Scientist: The target is a response regulator receiver domain-containing protein from Pseudooceanicola nitratireducens: MGVARIFIADDDEDYLAAFRIGMESIGHKVFSVNSGAQVMDALRDGHYDIVFLDVVMPGGGAISLVHKIRLEYPDVLIVIMTGHSELYNTPVFTEGFRLATARIKKSASLDEIKAMLSSLLMPK

The starting design is an 84-residue minibinder: MPRRRRSEFEFNPEINPRFLEALVRLRLMLRAYERGEISPAEYKARFGQLEDVFDDMDTEDIEILFLYFAENPEEFERRLAEEE

Predicted starting complex, target first:
């Protein structure tokens, strides 16, 4: 698998640090912001293969961001991170995050995230 | 522990009705968009009318909605039928 440019938005600094270390250890480049308000400007200023968004962020809802990103960057992969995977069947997820590419638990291991990336970044 | 009749369930947890209404409207917009009935530009404009509602939705609001739908699994589809 080649080097991916990964963007992540999450206000949990410890999670961001762990995520960065894990992704860089397998060869990817990680860029991050810690608030929803910074996301669209950062995406405009850079080029990313995949965006990871925390479901809840200070400064603005991930639901709004998913829709904005999809409409402006139709080819970018969008992964929603949540601590509540058991509730994926609710209208919050089925409608609010409908346009996301995938979802993953914030508790996911590095191996699980690596497997997801292999699947999502594989040429079709 | 249950103390009262059905009216306590309607109240507790109390959902903010604007969030439920926004999700219903969003489902209708997504349906139209996915069917090709509205353009991406029209979808974006309509979503803009809901943006403030979803921006106001914090973690507690999301948790309350999850619990509401878990306890009322048919409510979302019932509300959709009323809008159609």
């Amino acid at each position: 698998m080649g080097v991916a440019r990964i963007f992540i938005a999450d206000d949990d600094e410890d999670y961001l640090a762990a995520f960065r270390i894990g992704m860089e250890s397998i060869g990817h480049k990680v860029f991050s912001v810690n608030s929803g308000a910074q996301v669209m400007d950062a995406l405009r200023d850079g080029h990313y293969d995949i965006v990871f968004l925390d479901v809840v962020m200070p400064g603005g809802g991930a639901i709004s961001l998913v829709h904005k990103i999809r409409l402006e960057y139709p080819d970018v992969l969008i992964v929603i991170m949540t601590g509540h995977s058991e509730l994926y069947n609710t209208p919050v997820f089925t409608e609010g995050f409908r346009l996301a590419t995938a979802r993953i638990k914030k508790s996911a291991s590095l191996d699980e995230i690596k497997a997801m990336l292999s699947s999502l970044l594989m040429p079709k | 522990m249950p103390r009262r009749r059905r009216s306590e369930f309607e109240f507790n947890p109390e959902i903010n009705p604007r969030f439920l209404e926004a999700l219903v409207r969003l489902r209708l917009m997504l349906r139209a968009y996915e069917r090709g009935e509205i353009s991406p530009a029209e979808y974006k404009a309509r979503f803009g009318q809901l943006e403030d509602v979803f921006d106001d939705m914090d973690t507690e609001d999301i948790e309350i909605l999850f619990l509401y739908f878990a306890e009322n699994p048919e409510e979302f589809e019932r509300r959709l039928a009323e809008e159609e």

How does it sit?

Colleague: Its four helices all reach the target. Binder Phe47 and Tyr43 lie along the target helix carrying His67, Phe66 meets a greasy patch around target Val92, and Arg27, Glu34 and Glu51 form salt bridges. Every structure and change in binding here is computed, not measured. Each design is compared with the reference, the best so far, and mutations always refer to the binder.

Scientist: What happens with L30D in helix 1 and F47H in helix 2?

Colleague: That design ranks far lower, with no reliable binding pose. Leu30 originally touches target Glu95, Arg98 and Leu99, while Phe47 covers target Ser64 and His67. Putting polar groups into these contacts may be costly, but either mutation could be responsible.

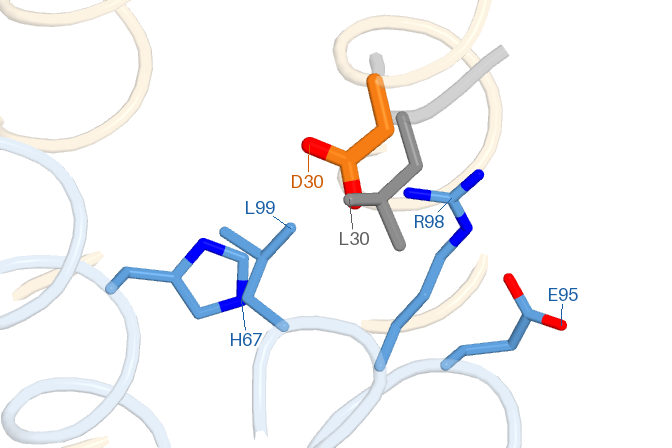
L30D near target His67, Glu95, Arg98 and Leu99, with the old side chain gray, the new one orange and target residues blue. In every panel, a dashed line is a polar contact in that particular model; the description keeps to bonds found in a majority of the models.

Scientist: And L65F in helix 3 with F76R in helix 4?

Colleague: It is a much poorer predicted binder. In the reference, Leu65 touches target Val92, and Phe76 rests against target Pro91 and Glu95. The variant's placement is uncertain, so extra bulk or a charge beside this nonpolar patch are only possible explanations.

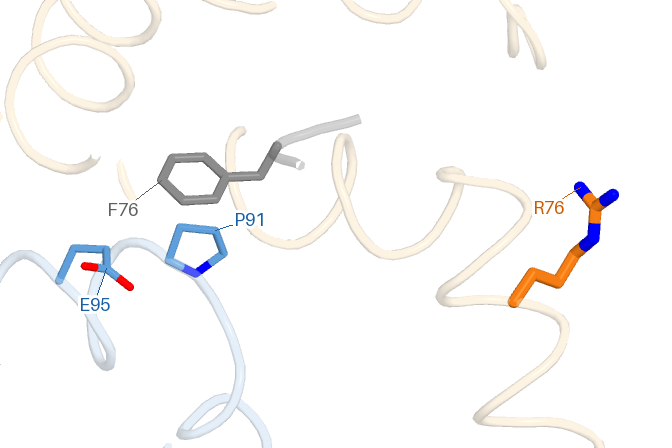
F76R, overlaid on the earlier design's pose, with target Pro91 and Glu95.

Scientist: What about R27L alone, in helix 1?

Colleague: It is predicted to bind more tightly and becomes the reference. Leu27 still touches target Glu95, though without arginine's salt bridge. The binder shifts, its Arg31 takes over that bridge, and its Leu26 reaches target Ile63. I infer that position 27 can supply nonpolar contact while a neighbor handles the charge.

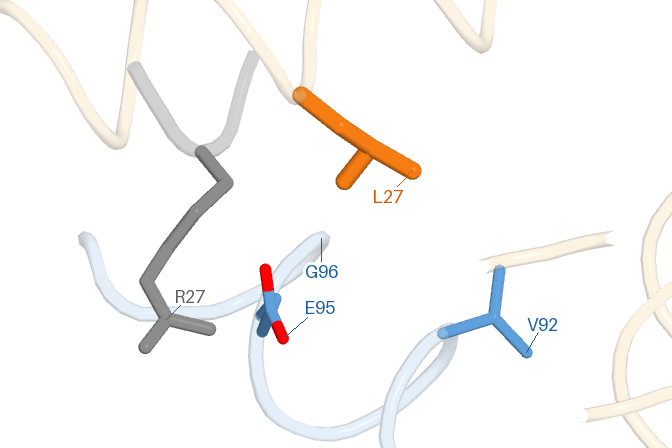
R27L beside target Val92, Glu95 and Gly96.

Scientist: How do Y43Q and F54N fare in helix 2?

Colleague: Together they are predicted to be very damaging. Gln43 keeps the hydrogen bond to target His67 but loses target Leu99. Asn54 hydrogen-bonds to target Ser64 but gives up phenylalanine's contact with target Ile63. Polar bonds apparently cannot make up for losing both aromatic rings.

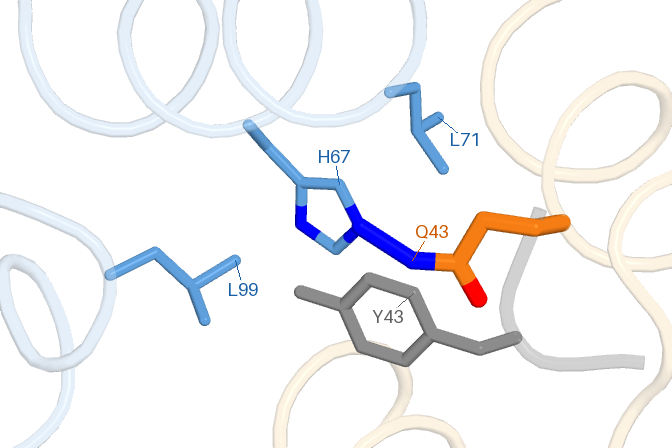
Y43Q with target His67, Leu71 and Leu99.

Scientist: Suppose R31Y accompanies F76R?

Colleague: The design ranks far lower and has no dependable pose. Tyrosine cannot reproduce Arg31's salt bridge to target Glu95, and Arg76 replaces a ring lying against target Pro91, Val92 and Glu95. Both designs with F76R fare badly, which casts suspicion on it without isolating it.

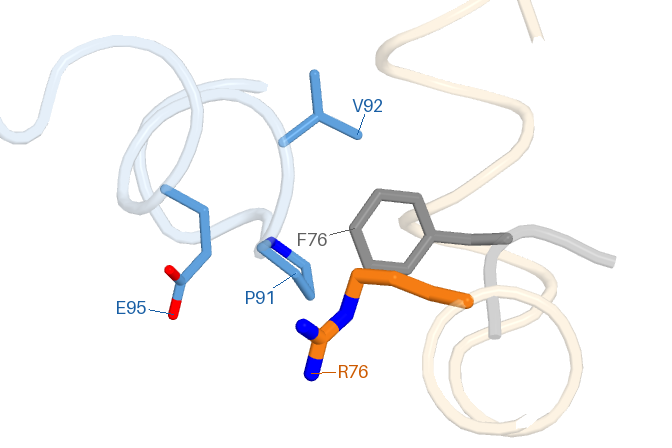
F76R near target Pro91, Val92 and Glu95.

Scientist: What do L30G and F76L do?

Colleague: They give a better predicted binder, and both carry forward. Gly30 only grazes target His67, giving up leucine's contacts with target Gly96, Arg98 and Leu99. Leu76 keeps target Pro91 and Val92 but leaves Glu95. Lost contacts don't explain a gain, though smaller side chains might let the helices settle more comfortably.

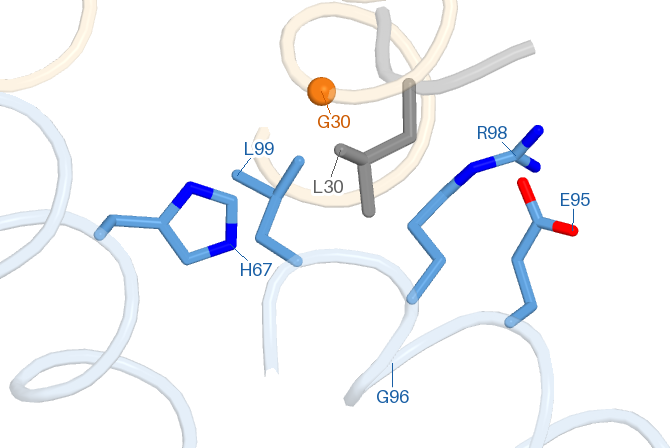
L30G with target His67, Glu95, Gly96, Arg98 and Leu99.

Scientist: In helix 3, what about I62R with L67Y?

Colleague: This pair ranks higher and makes the new reference. Arg62 touches target Gly60, as isoleucine does. Tyr67 retains leucine's contact with target Leu87 and adds hydrogen bonds to target His84 and Glu86. A ring with a hydroxyl plausibly suits this partly polar site, although the credit cannot be divided.

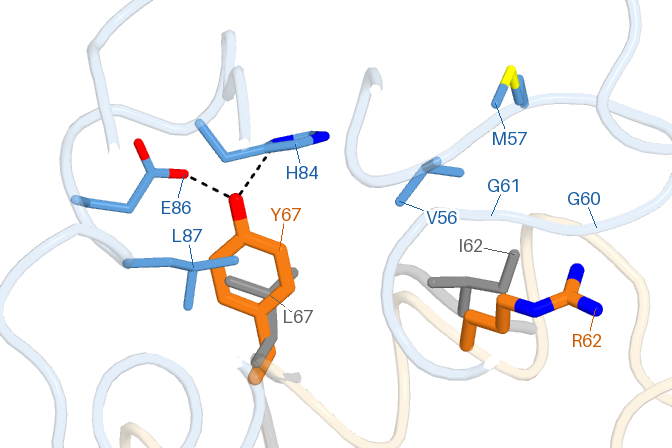
I62R and L67Y with target Val56, Met57, Gly60, Gly61, His84, Glu86 and Leu87.

Scientist: And L23A, in helix 1?

Colleague: It is predicted to bind more weakly. Leu23 touches target Ile63, whereas alanine makes no lasting contact, and binder Leu26 loses Ile63 too. Leucine's reach seems to help hold this hydrophobic cluster together.

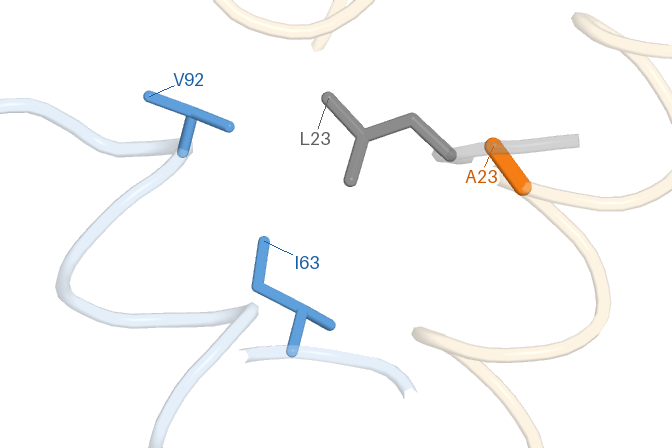
L23A near target Ile63 and Val92.

Scientist: What if R31I is combined with L23A?

Colleague: The combination is predicted to be severely harmful, and its pose is unresolved. Besides shortening Leu23, it removes the arginine that pairs with target Glu95 and lies against target Arg98. The drop exceeds that for L23A alone, suggesting Arg31 is useful despite the nearby positive charge.

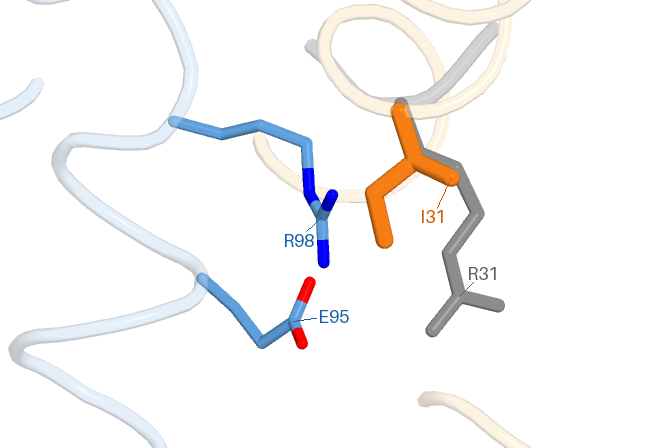
R31I with target Glu95 and Arg98.

Scientist: How about P40Y in helix 2 and E63W in helix 3?

Colleague: These are predicted to be advantageous, and both join the reference. Pro40 has no consistent partner, but Tyr40 lies against target Leu71 and hydrogen-bonds to its backbone. Trp63 keeps glutamate's contact with target Val56 and extends to target His84 and Leu87. Either large ring, or both, may help by covering more surface.

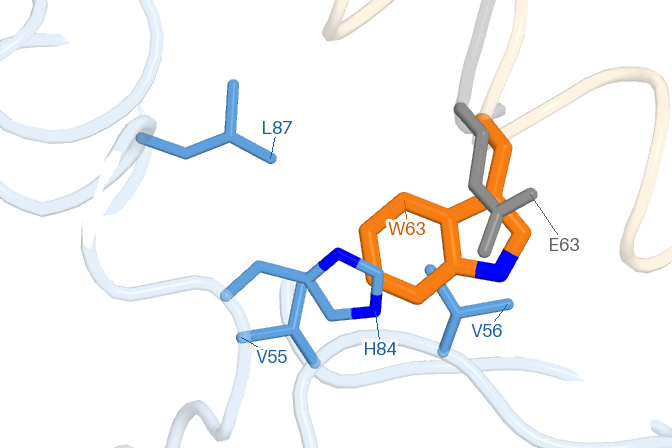
E63W with target Val55, Val56, His84 and Leu87.

Scientist: What does F47M do by itself?

Colleague: It ranks lower. Methionine keeps target His67, Lys68 and Leu71 but misses Ser64, and binder Phe54 loses target Ile63. A broad, rigid ring probably fits this helix face better than a flexible chain, even a hydrophobic one.

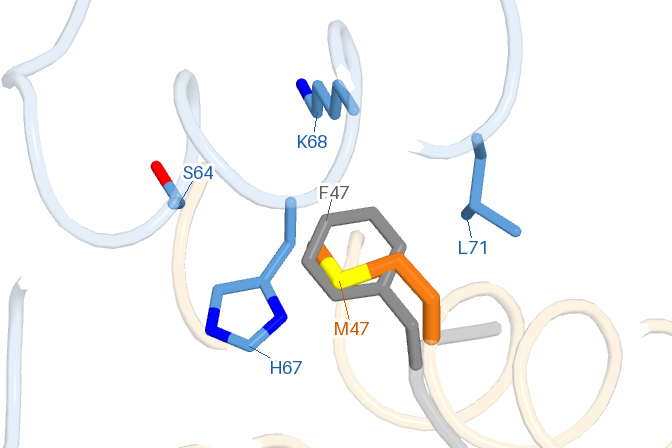
F47M against target Ser64, His67, Lys68 and Leu71.

Scientist: And F69D, in helix 3?

Colleague: Predicted binding is much weaker. Phe69 touches target Val92; aspartate keeps that contact, adds target Pro91 and hydrogen-bonds to Val92's backbone. Meanwhile binder Thr59 loses target Met57 and Pro58. Stripping water from a carboxylate beside nonpolar residues likely costs more than the new bond returns.

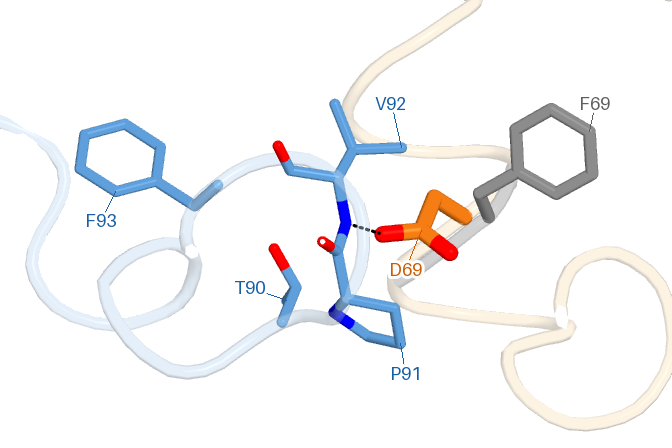
F69D with target Thr90, Pro91, Val92 and Phe93.

Scientist: In the same helix, what about T59S and Y67H?

Colleague: That design is a poorer predicted binder. Lacking threonine's methyl group, Ser59 only brushes target Val56, Met57 and Pro58. His67 on the binder keeps target Leu87 but loses tyrosine's hydrogen bonds to target His84 and Glu86. Either loss could account for it.

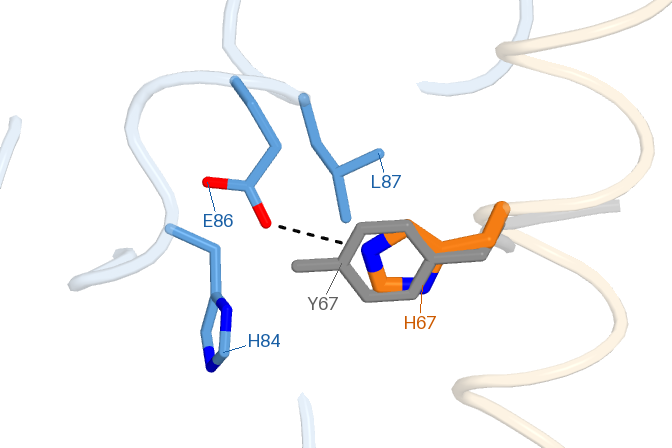
Y67H with target His84, Glu86 and Leu87.

Scientist: How does M29Y fare with L76F?

Colleague: It ranks far lower. Tyr29 loses methionine's contact with target His67. Phe76 regains target Glu95 alongside Pro91 and Val92, but binder Phe47 and Phe54 lose target Ser64 and Ile63, respectively. The added bulk may disturb the fit, though I can't say which ring matters.

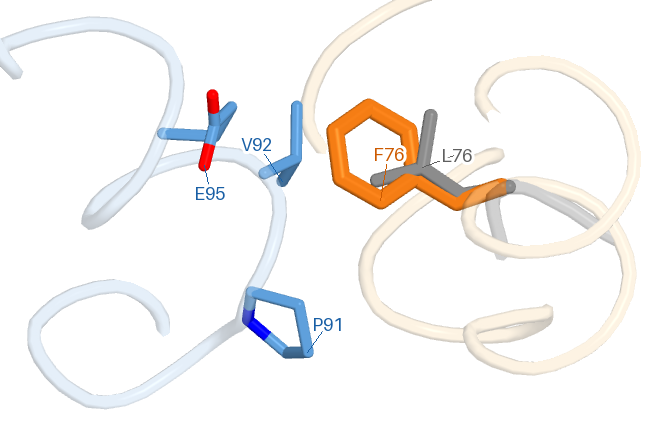
L76F beside target Pro91, Val92 and Glu95.

Scientist: What about R62L alone?

Colleague: It is predicted to be strongly harmful. Arg62 lies along target Val56 and Gly60, while leucine touches target Ile63 instead, and binder Met29, Arg31 and Tyr33 all lose contacts. Arginine has no salt bridge here, so its length may be what suits the target loop.

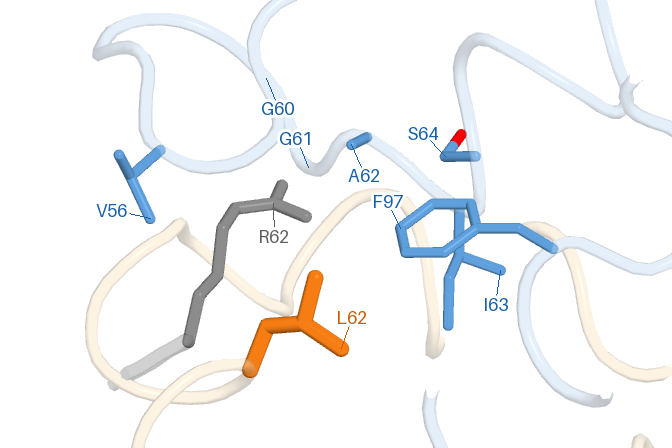
R62L with target Val56, Gly60, Gly61, Ala62, Ile63, Ser64 and Phe97.

Scientist: And Y40E with E51P, both in helix 2?

Colleague: The pair is predicted to bind far more weakly. Neither new residue stays in touch with the target, so Tyr40's hold on target Leu71 and Glu51's salt bridge to target Lys68 both disappear. Proline may also distort the helix, since it cannot donate a backbone hydrogen bond.

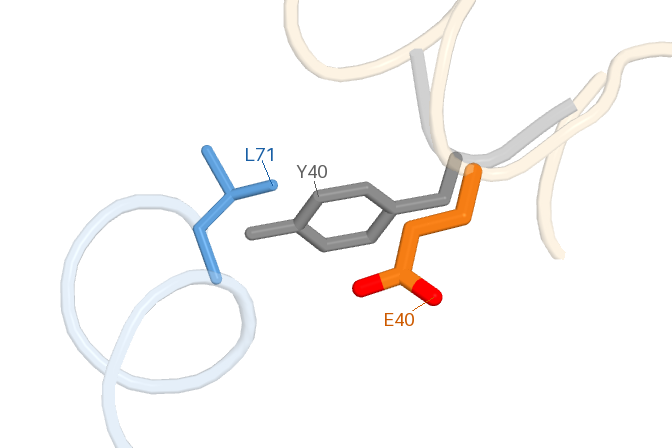
Y40E near target Leu71.

Scientist: What happens with F54W and L76K?

Colleague: The design ranks much lower, and no trustworthy pose emerges. Phe54 lies against target Ile63 and Ser64, where tryptophan may be too large. Lysine puts a charge where Leu76 meets target Pro91 and Val92, echoing the arginine designs, but again with a second mutation present.

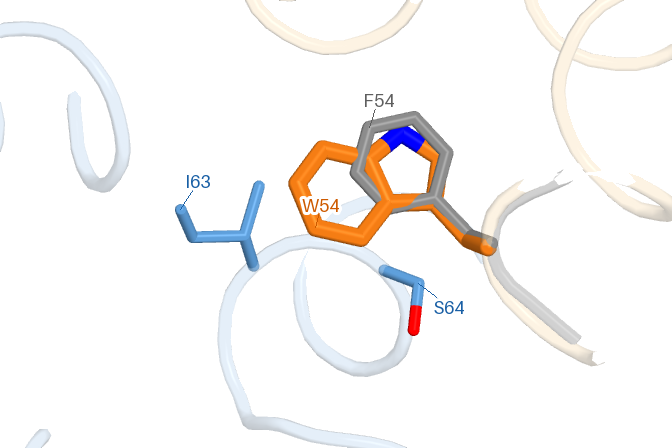
F54W with target Ile63 and Ser64.

Scientist: How about L23I with Y43L?

Colleague: They are predicted to be highly damaging. Ile23 loses target Ile63, as alanine does, so shape may matter as well as greasiness. Leu43 keeps target Leu71 but loses Leu99 and tyrosine's hydrogen bond to target His67. Their separate effects are unknown.

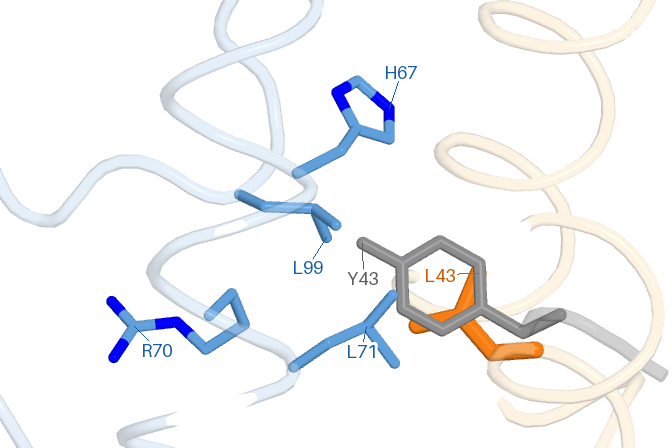
Y43L with target His67, Arg70, Leu71 and Leu99.

Scientist: Which design is best overall?

Colleague: The one carrying R27L, L30G, P40Y, I62R, E63W, L67Y and F76L. It ranks far higher than the start, and its interface is predicted with confidence.

Its sequence is: MPRRRRSEFEFNPEINPRFLEALVRLLLMGRAYERGEISYAEYKARFGQLEDVFDDMDTEDRWILFYYFAENPEELERRLAEEE

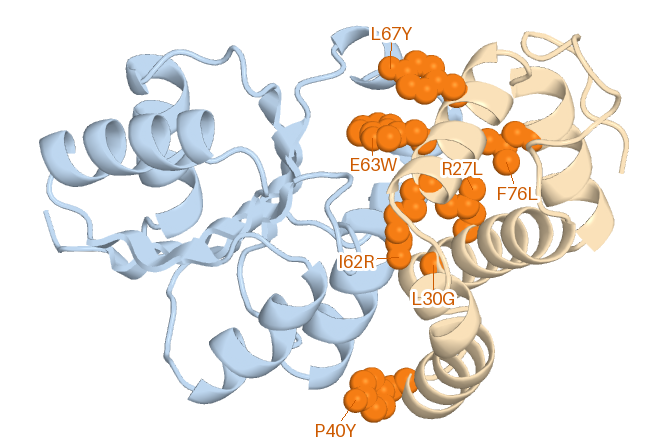
The whole final complex, with the target pale blue, the binder pale orange and side chains that differ from the start as orange spheres.

Scientist: So what does this target want from a binder?

Colleague: The predictions favor broad hydrophobic coverage with well-placed polar partners. Along the target helix from Ile63 to Leu71, they favor binder Leu23 and aromatic rings at 40, 43, 47 and 54, with Glu51 pairing with target Lys68. Near target Glu95, they favor nonpolar Leu27 with Arg31 supplying the charge.

Around target Val56 and Leu87, the preferred binder has Thr59, a long Arg62, a large Trp63 and a hydrogen-bonding Tyr67. Target Pro91 and Val92 are best met by nonpolar side chains, with binder Phe66, Phe69 and Leu76 covering that patch. Position 30 can be as small as glycine.

Single mutations give the firmest guidance: keep Leu27, and avoid shortening Leu23 or Arg62, swapping Phe47 for methionine, or putting aspartate at 69. Paired mutations warn, less certainly, against positive charge at 76, proline at 51, and trading the aromatic rings of helix 2 for smaller polar groups.